A nanobody against plant ubiquitin-related modifier 1

An aspartate sits in an acidic loop of ubiquitin-related modifier 1 homolog, from flowering plants (Mesangiospermae), right beside strands that display leucine, valine and isoleucine. A nanobody covering this site must therefore meet negative charge and hydrocarbon side by side. All structures and binding effects described here are computed, not measured, and may be mistaken.

Target sequence: MQLTLEFGGGLELLCDSVKSHNINVDPQDGEEQLTMKNLLSWVRTNVIKERPEMFMKGDSVRPGVLVLVNDTDWELSGQLETVLEEKDNVVFISTLHGG

Starting nanobody: EVQLVESGGGVVQPGGSLRLSCAASGFLSPKDILYWYRQAAGIERELIAIIEPDGTTDYVDSVKGRFTISRDNSENTMYLQMNSLRAEDTGLYYCAAFKRDRVTGDVAFYWGQGTLVTVSS

In silico complex, binder last:
Amino acid sequence: MQLTLEFGGGLELLCDSVKSHNINVDPQDGEEQLTMKNLLSWVRTNVIKERPEMFMKGDSVRPGVLVLVNDTDWELSGQLETVLEEKDNVVFISTLHGG
Amino acid sequence: EVQLVESGGGVVQPGGSLRLSCAASGFLSPKDILYWYRQAAGIERELIAIIEPDGTTDYVDSVKGRFTISRDNSENTMYLQMNSLRAEDTGLYYCAAFKRDRVTGDVAFYWGQGTLVTVSS
């Protein structure tokens, strides 16, 4: 499925300063749906070029990184269990600066 | 750049009410998304409410039915009405704004300084 990723708050520096990425990611074998947990694993491997600890801790984003799915905070859609759909927009923003 | 300033925090008894205000200075578009977050001692900030440009609101389960987010775009102000307050609602309350610059492609998230709400008898 096709998704758009956007990085802000300095996180774009972890992926060669590219702010927006059009990506193609499919559900894992035997699954009908792509989850945010699956997407984060893929992003860590395929998009993050350096210092992945500035983006992720364990299976999730590092504290202070906001995740918006179609401009809605992922906490309202299920965090790691958020189901992604074709053409979804996902934003990752570091908020530690100034906070 | 946007500066956000919260007010209206204070000490209140359980079951009481408070209304928080968030005043913005600088450029804040009606298209920006606005949020309330809170932070209790010893935990990370947590989302509590969101209001989108079209007036759509949503809340985390712990505050549904008790808190109401609203915005007044003509005054660059957002509000959080808190009713039926409980001890676990004690914490610092932050307003926040998400901005997307369609010309530069930048995305940004702005925080206020926080206003303290204490619920105790």

Numbering runs sequentially along each chain, making that aspartate target Asp71. Mutations are always in the nanobody. Each variant is built on and compared with the template, the best design so far.

The first variant is Arg100Phe/Gly105Tyr, in CDR3. Arg100 forms salt bridges with target Glu6 and Asp71 and a hydrogen bond to Asn89, while Gly105 only grazes target Glu6 and Lys19. The variant ranks far lower, with no reliable placement on the target. Phenylalanine cannot pair with carboxylates, a plausible cause, although the bulk added at 105 may contribute.

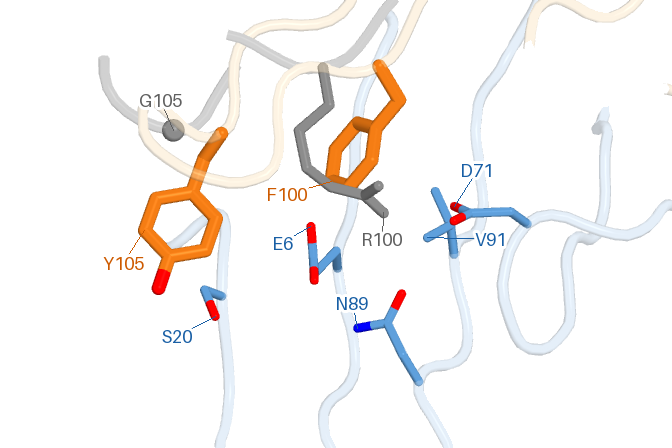
Arg100Phe/Gly105Tyr near target Glu6, Asp71 and Asn89, with old side chains gray, new ones orange and target residues blue. Dashes in these pictures mark polar contacts in a single prediction; the discussion ignores those that don't recur across predictions.

Tyr35Gly/Gly105Gln alters the same glycine and removes a CDR1 ring that lightly touches target Leu68 and Asp71. A much weaker binder is expected, and its position on the target is uncertain. Such faint contacts hardly explain the result; the tyrosine may also support the nanobody's own binding surface.

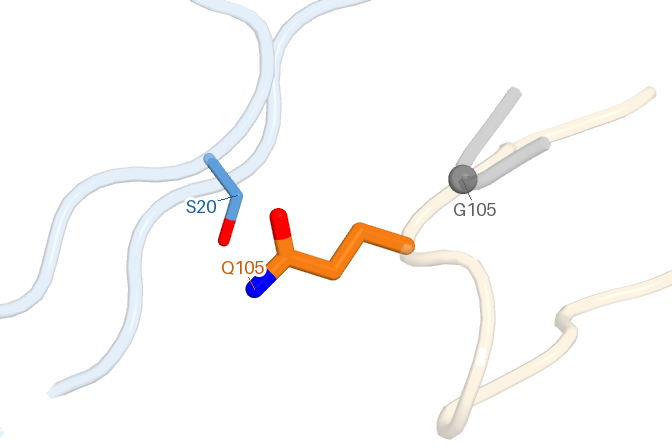
Gly105Gln beside target Ser20.

Tyr35Trp/Glu52Asp enlarges that ring and shortens a CDR2 glutamate that hydrogen bonds to target Thr72. It ranks lower. No dependable complex emerges, so crowding by the indole and insufficient reach of the aspartate both remain conjectures.

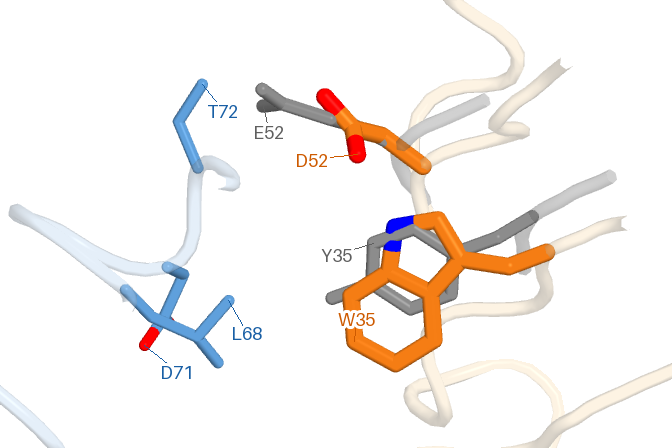
Tyr35Trp/Glu52Asp with target Leu68, Asp71 and Thr72.

Ile33Asn replaces a CDR1 side chain that rests against target Asp71. This variant ranks higher and becomes the template. Asn33 and Tyr35 both hydrogen bond to the backbone of target Asp71, and framework Trp111 reaches target Leu66. The new bonds to the loop apparently outweigh the loss of Ile50's contact with target Leu76 and Glu52's bond to target Thr72.

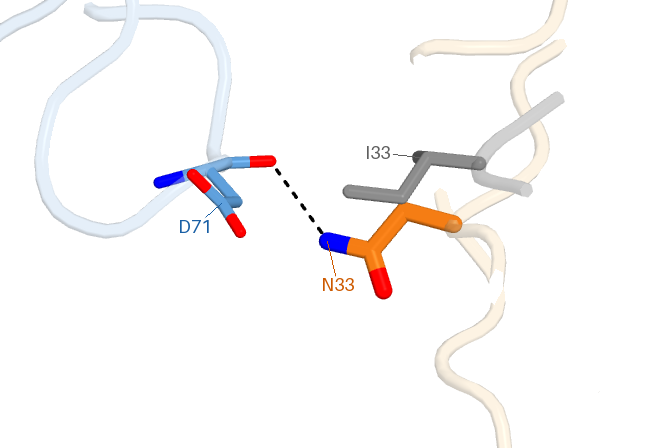
Ile33Asn next to target Asp71.

In Ile50Arg/Val107Ile, the original CDR2 isoleucine lies against target Thr72, and the CDR3 valine against target Glu6, Val91 and Ile93. The prediction is a weaker binder. Arg50 adds a hydrogen bond to target Thr72, but Ile107 lies toward target Glu6, Phe7 and Gly8, and Phe98 loses target Ile93. Poorer coverage of the hydrophobic strands may cost more than the new bond returns.

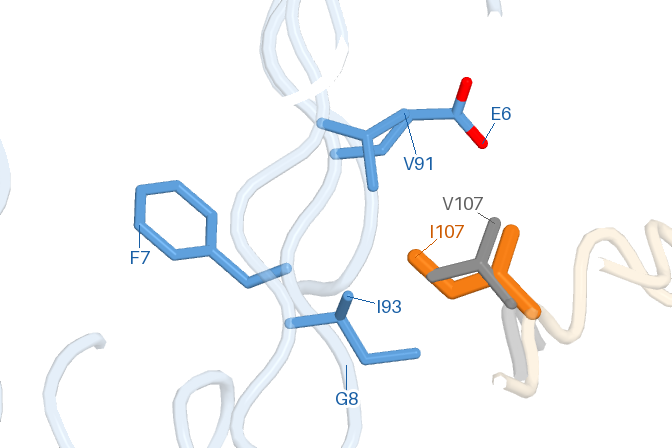
Val107Ile among target Glu6, Phe7, Gly8, Val91 and Ile93.

Arg100Trp/Phe109Trp changes the arginine paired with target Glu6 and Asp71, along with a CDR3 ring covering target Leu66 and Ile93. The design falls far below the template and has no well-defined binding mode. Loss of the positive charge is a likely factor, and either indole could be too large.

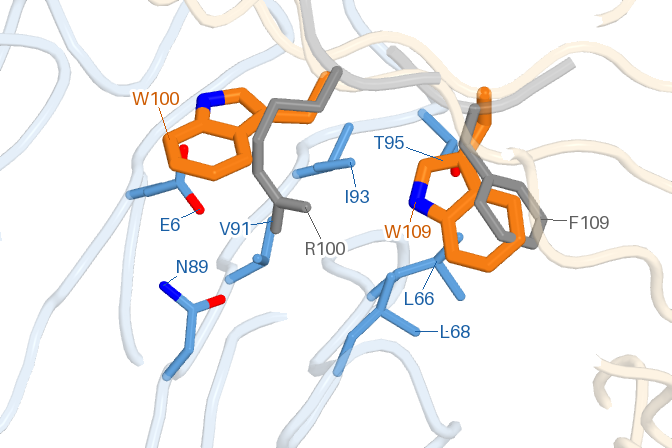
Arg100Trp/Phe109Trp laid onto the template's pose, near target Glu6, Leu66, Asn89 and Ile93.

Phe98Asn/Gly105Glu makes two CDR3 positions more polar. Phe98 contacts target Leu68, Asp71, Val91 and Ile93, and Gly105 skims target Glu6 and Lys19. This is expected to be a far weaker binder, and it cannot be placed with any certainty. Asparagine probably covers the hydrophobic patch poorly, while the added glutamate may be repelled by the acidic site.

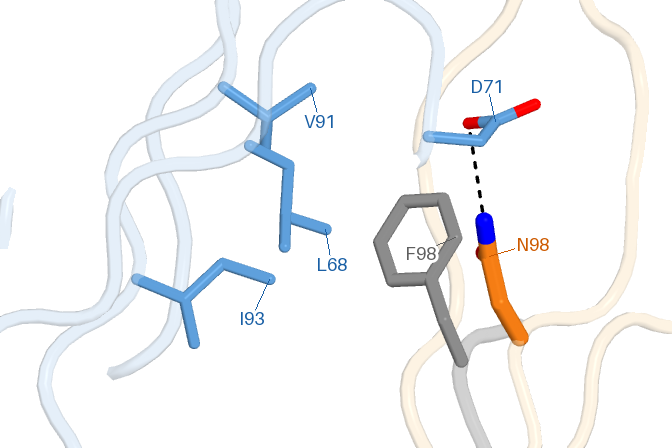
Phe98Asn facing target Leu68, Asp71, Val91 and Ile93.

Asp32Ser/Asp58Tyr exchanges two acids. Asp32 in CDR1 has no lasting target contact, whereas Asp58 in CDR2 touches Leu76 on the target's helix. The variant ranks far higher and is the new template. Tyr58 lies against target Glu75 and Leu76 and hydrogen bonds to Glu75. The nanobody also shifts: Tyr35 moves its hydrogen bond from the backbone of target Asp71 to target Asp73, which gains contact with nanobody Ile50 and loses nanobody Tyr37 and Leu47. A ring probably suits the helix better than a carboxylate does, though both mutations remove negative charge and may share the credit.

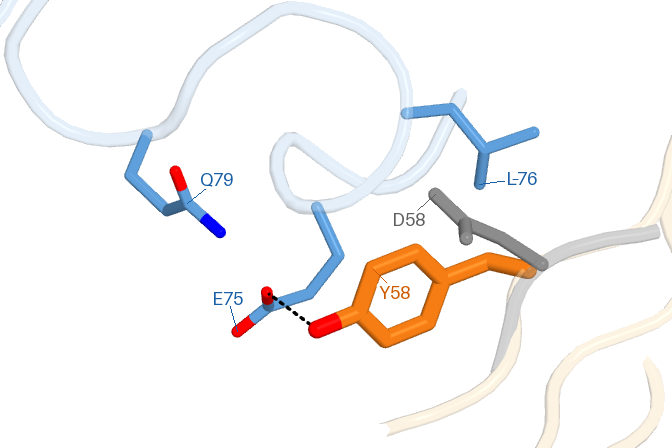
Asp58Tyr with target Glu75, Leu76 and Gln79, the old binder laid onto the new pose.

Thr57Val/Arg100Gly alters a CDR2 threonine that just brushes target Leu76, together with the arginine that engages target Glu6, Asp71 and Asn89. The ranking drops steeply, and no trustworthy complex is obtained. Glycine offers the acids no side chain, which seems a likelier cause than the modest change at 57.

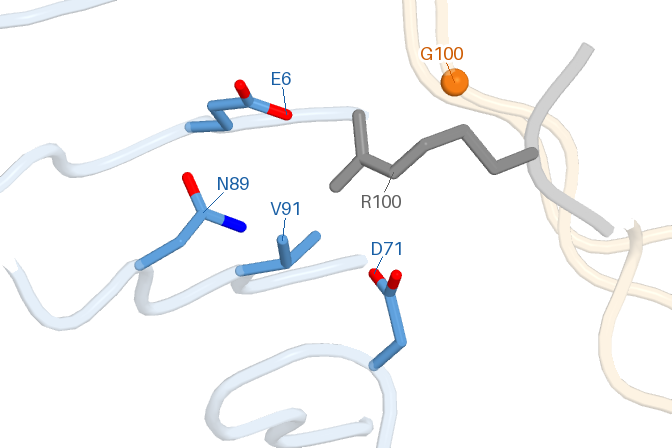
Arg100Gly with target Glu6, Asp71, Asn89 and Val91.

Asn33Ile/Val107Ile replaces the asparagine bonded to the backbone of target Asp71 and enlarges a valine that now touches target Val91. A stronger binder is predicted, and both mutations enter the template. Ile33 meets target Leu68 and Thr72, while Ile107 and Phe98 settle on target Ile93. Phe98 gives up target Asp71, and Arg100 its bond to target Asn89. Better nonpolar packing is the probable gain. Asparagine was preferred at 33 earlier, so either the shifted pose changes that preference or Ile107 compensates.

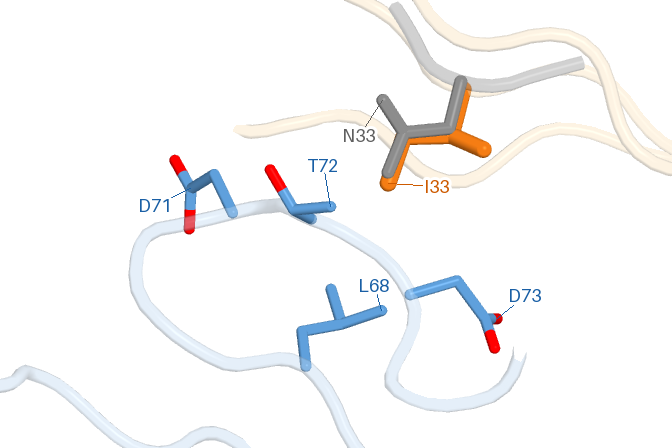
Asn33Ile beside target Leu68, Asp71, Thr72 and Asp73.

Glu52Thr/Phe109Gln acts on separate parts of the site. Glu52 touches target Thr72 and Leu76 and bonds to the backbone of Asp73; Phe109 covers target Leu66 and Thr95. The pair ranks much lower. Thr52 retains only target Leu76, and Gln109 leaves target Leu66 while bonding to the backbone of Ser94. Tyr58 also loses target Leu76. New polar contacts, including a salt bridge from nanobody Glu44 to target Arg62, seem unable to replace the lost packing.

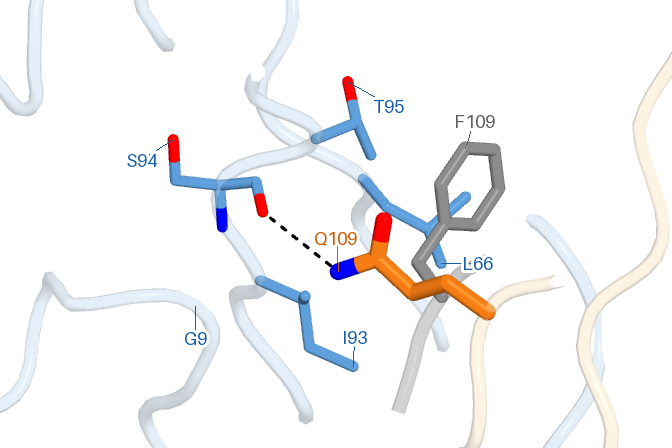
Phe109Gln near target Leu66, Ile93, Ser94 and Thr95.

Glu52Asp/Arg100Ser shortens both that glutamate on the target loop and the arginine bridging target Glu6 and Asp71. Predicted binding is far weaker. Asp52 keeps only target Leu76, and Ser100 scarcely reaches target Asp71. Nanobody Arg102 takes over the salt bridges, which suggests that a nearby positive charge is not enough to make up for the two shortened side chains.

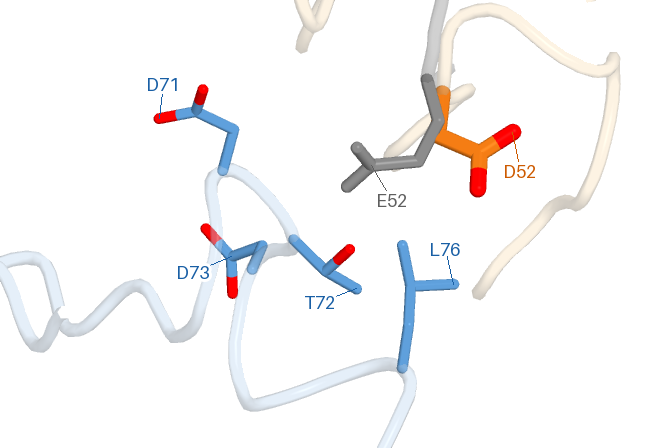
Glu52Asp with target Thr72, Asp73 and Leu76.

In Ile50Arg/Arg102Pro, the isoleucine being replaced sits against target Asp73, Glu75 and Leu76, while Arg102 in CDR3 has no persistent partner. This variant ranks far below the template. Arg50 bonds to target Thr72 and the backbone of Asp71, but Tyr35 loses target Leu66 and its bond to Asp73. Arginine at 50 again appears to gain hydrogen bonds at its neighbors' expense, and proline may also distort CDR3.

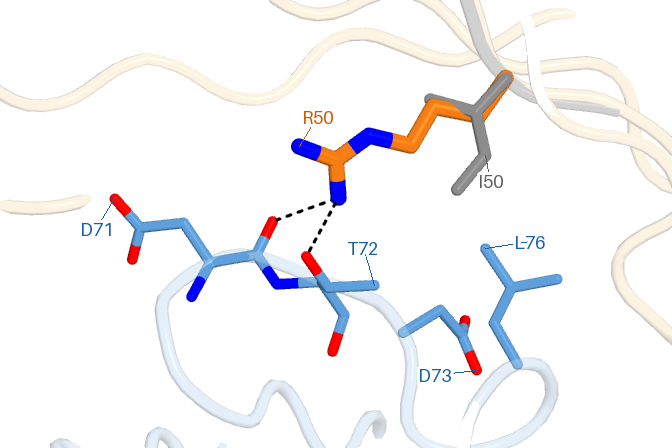
Ile50Arg near target Asp71, Thr72, Asp73 and Leu76, the old binder laid onto the new pose.

Ala108Val enlarges a CDR3 residue in marginal contact with target Ile93. It is expected to be a weaker binder. Valine's contact is just as marginal, while Phe98 loses target Ile93 and Ile33 loses target Thr72. The branched side chain may nudge the loops out of place without adding useful surface.

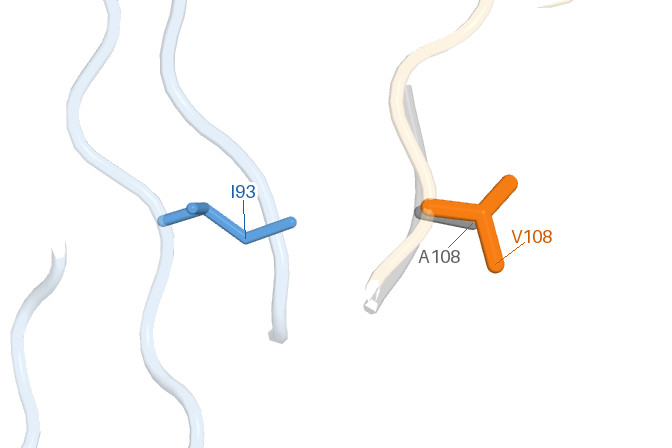
Ala108Val beside target Ile93.

Ile50Val/Phe109Met keeps both positions nonpolar. Ile50 spans target Asp73, Glu75 and Leu76, and Phe109 lies over target Leu66 and Thr95. The result ranks far lower. Val50 only grazes target Leu76, Met109 holds only target Leu66, and Trp111 loses its bond to the backbone of target Thr95. Size and shape seem to matter here, beyond hydrophobic character.

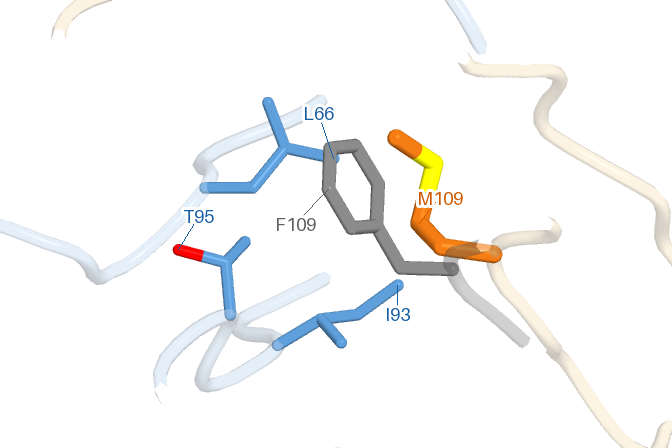
Phe109Met with target Leu66, Ile93 and Thr95.

Tyr58Phe/Phe98Tyr removes a hydroxyl from the ring bonded to target Glu75 and adds one to the ring on target Leu68 and Ile93. The ranking is essentially unchanged, and the template is kept. Both rings retain their packing, with the bond to target Glu75 lost and one from Tyr98 to target Asp71 gained. Either the hydroxyls matter little or their effects cancel.

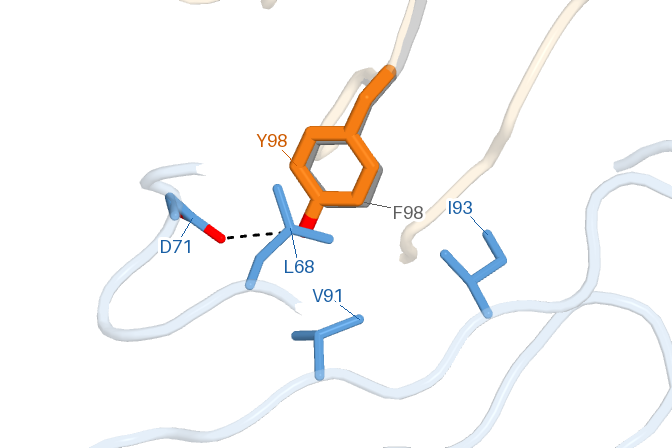
Phe98Tyr among target Leu68, Asp71, Val91 and Ile93.

Ile107Tyr/Ala108Thr changes neighbors that face target Ile93, the isoleucine closely and the alanine faintly. A much weaker binder is predicted. Tyr107 bonds to target Glu6 and covers Val91 and Ile93, while Thr108 makes no regular contact. Elsewhere, Ile33 loses target Leu68 and Thr72, and Arg100 no longer lies snugly against target Asp71. The added bulk may fit locally while unseating other residues.

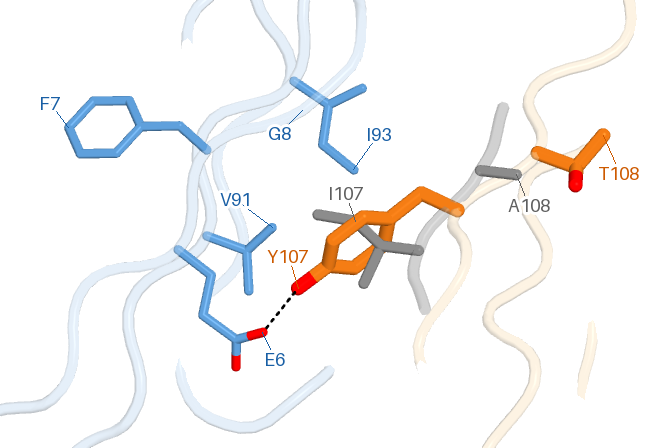
Ile107Tyr/Ala108Thr near target Glu6, Val91 and Ile93.

Phe98Met/Ile107Val replaces the ring on target Leu68 and Ile93 and trims the isoleucine that shares Ile93 with it. The variant ranks much lower. Met98 touches only target Leu68, although Val107 reaches target Val91 and Ile93 and Asp106 gains a salt bridge to target Lys19. Because valine served at 107 in earlier templates, the missing ring is the stronger suspect.

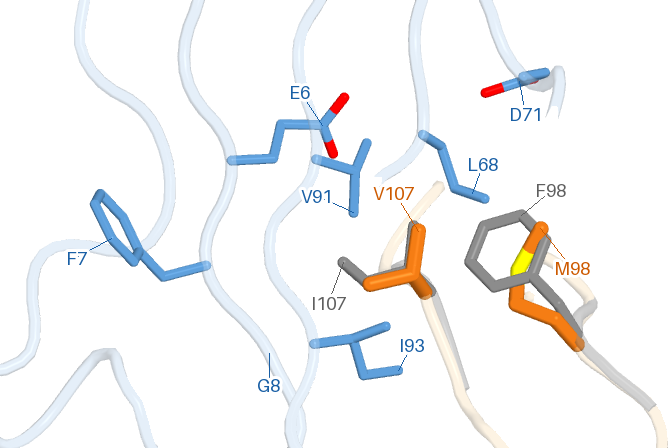
Phe98Met/Ile107Val with target Leu68, Val91 and Ile93.

Tyr35His changes a residue that now contacts target Leu66 and Asp73 and hydrogen bonds to the latter. On its own, this mutation is expected to give a far weaker binder, with no settled position on the target. The smaller, more polar histidine probably cannot serve both the leucine and the aspartate.

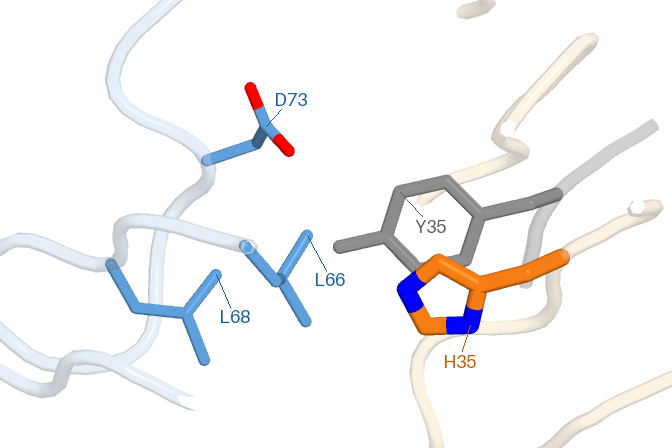
Tyr35His beside target Leu66, Leu68 and Asp73.

The best design overall is the template carrying Asp32Ser/Asp58Tyr/Val107Ile, with position 33 back at isoleucine. It ranks far higher than the start and has a well-defined predicted interface.

Its sequence: EVQLVESGGGVVQPGGSLRLSCAASGFLSPKSILYWYRQAAGIERELIAIIEPDGTTYYVDSVKGRFTISRDNSENTMYLQMNSLRAEDTGLYYCAAFKRDRVTGDIAFYWGQGTLVTVSS

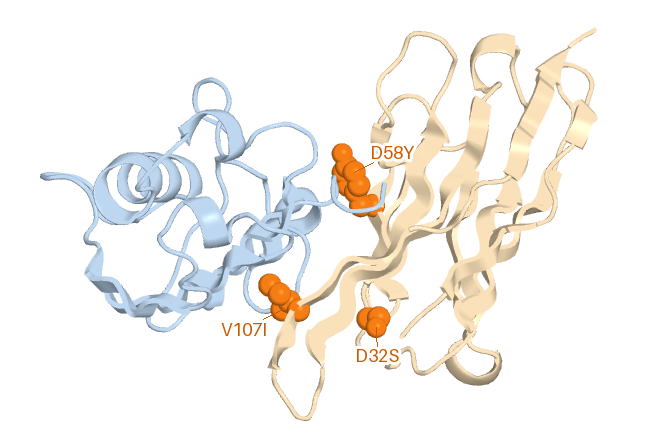
The whole complex, with the target pale blue, the nanobody pale orange and the side chains that differ from the start as orange spheres.

For the target's acidic residues, the predictions favor precisely placed partners: Arg100 for target Glu6 and Asp71, Tyr35 for target Asp73, and the full length of Glu52 to reach the loop backbone. Every variant replacing one of these ranks lower, though only Tyr35 is tested alone. On the target's helix, they favor Ile50 and an aromatic ring at 58 against Glu75 and Leu76, in a nanobody with less negative charge than the start.

Over the hydrophobic strands, the preference is for a phenylalanine or tyrosine ring at 98 on target Leu68 and Ile93, Phe109 on target Leu66, a branched aliphatic residue at 107 and a small one at 108. Position 33 can take asparagine or isoleucine, depending on its surroundings. The changes to avoid are removing these rings, shortening side chains that just reach their partners, crowding 107 and 108, and gaining a hydrogen bond at the price of the surrounding packing.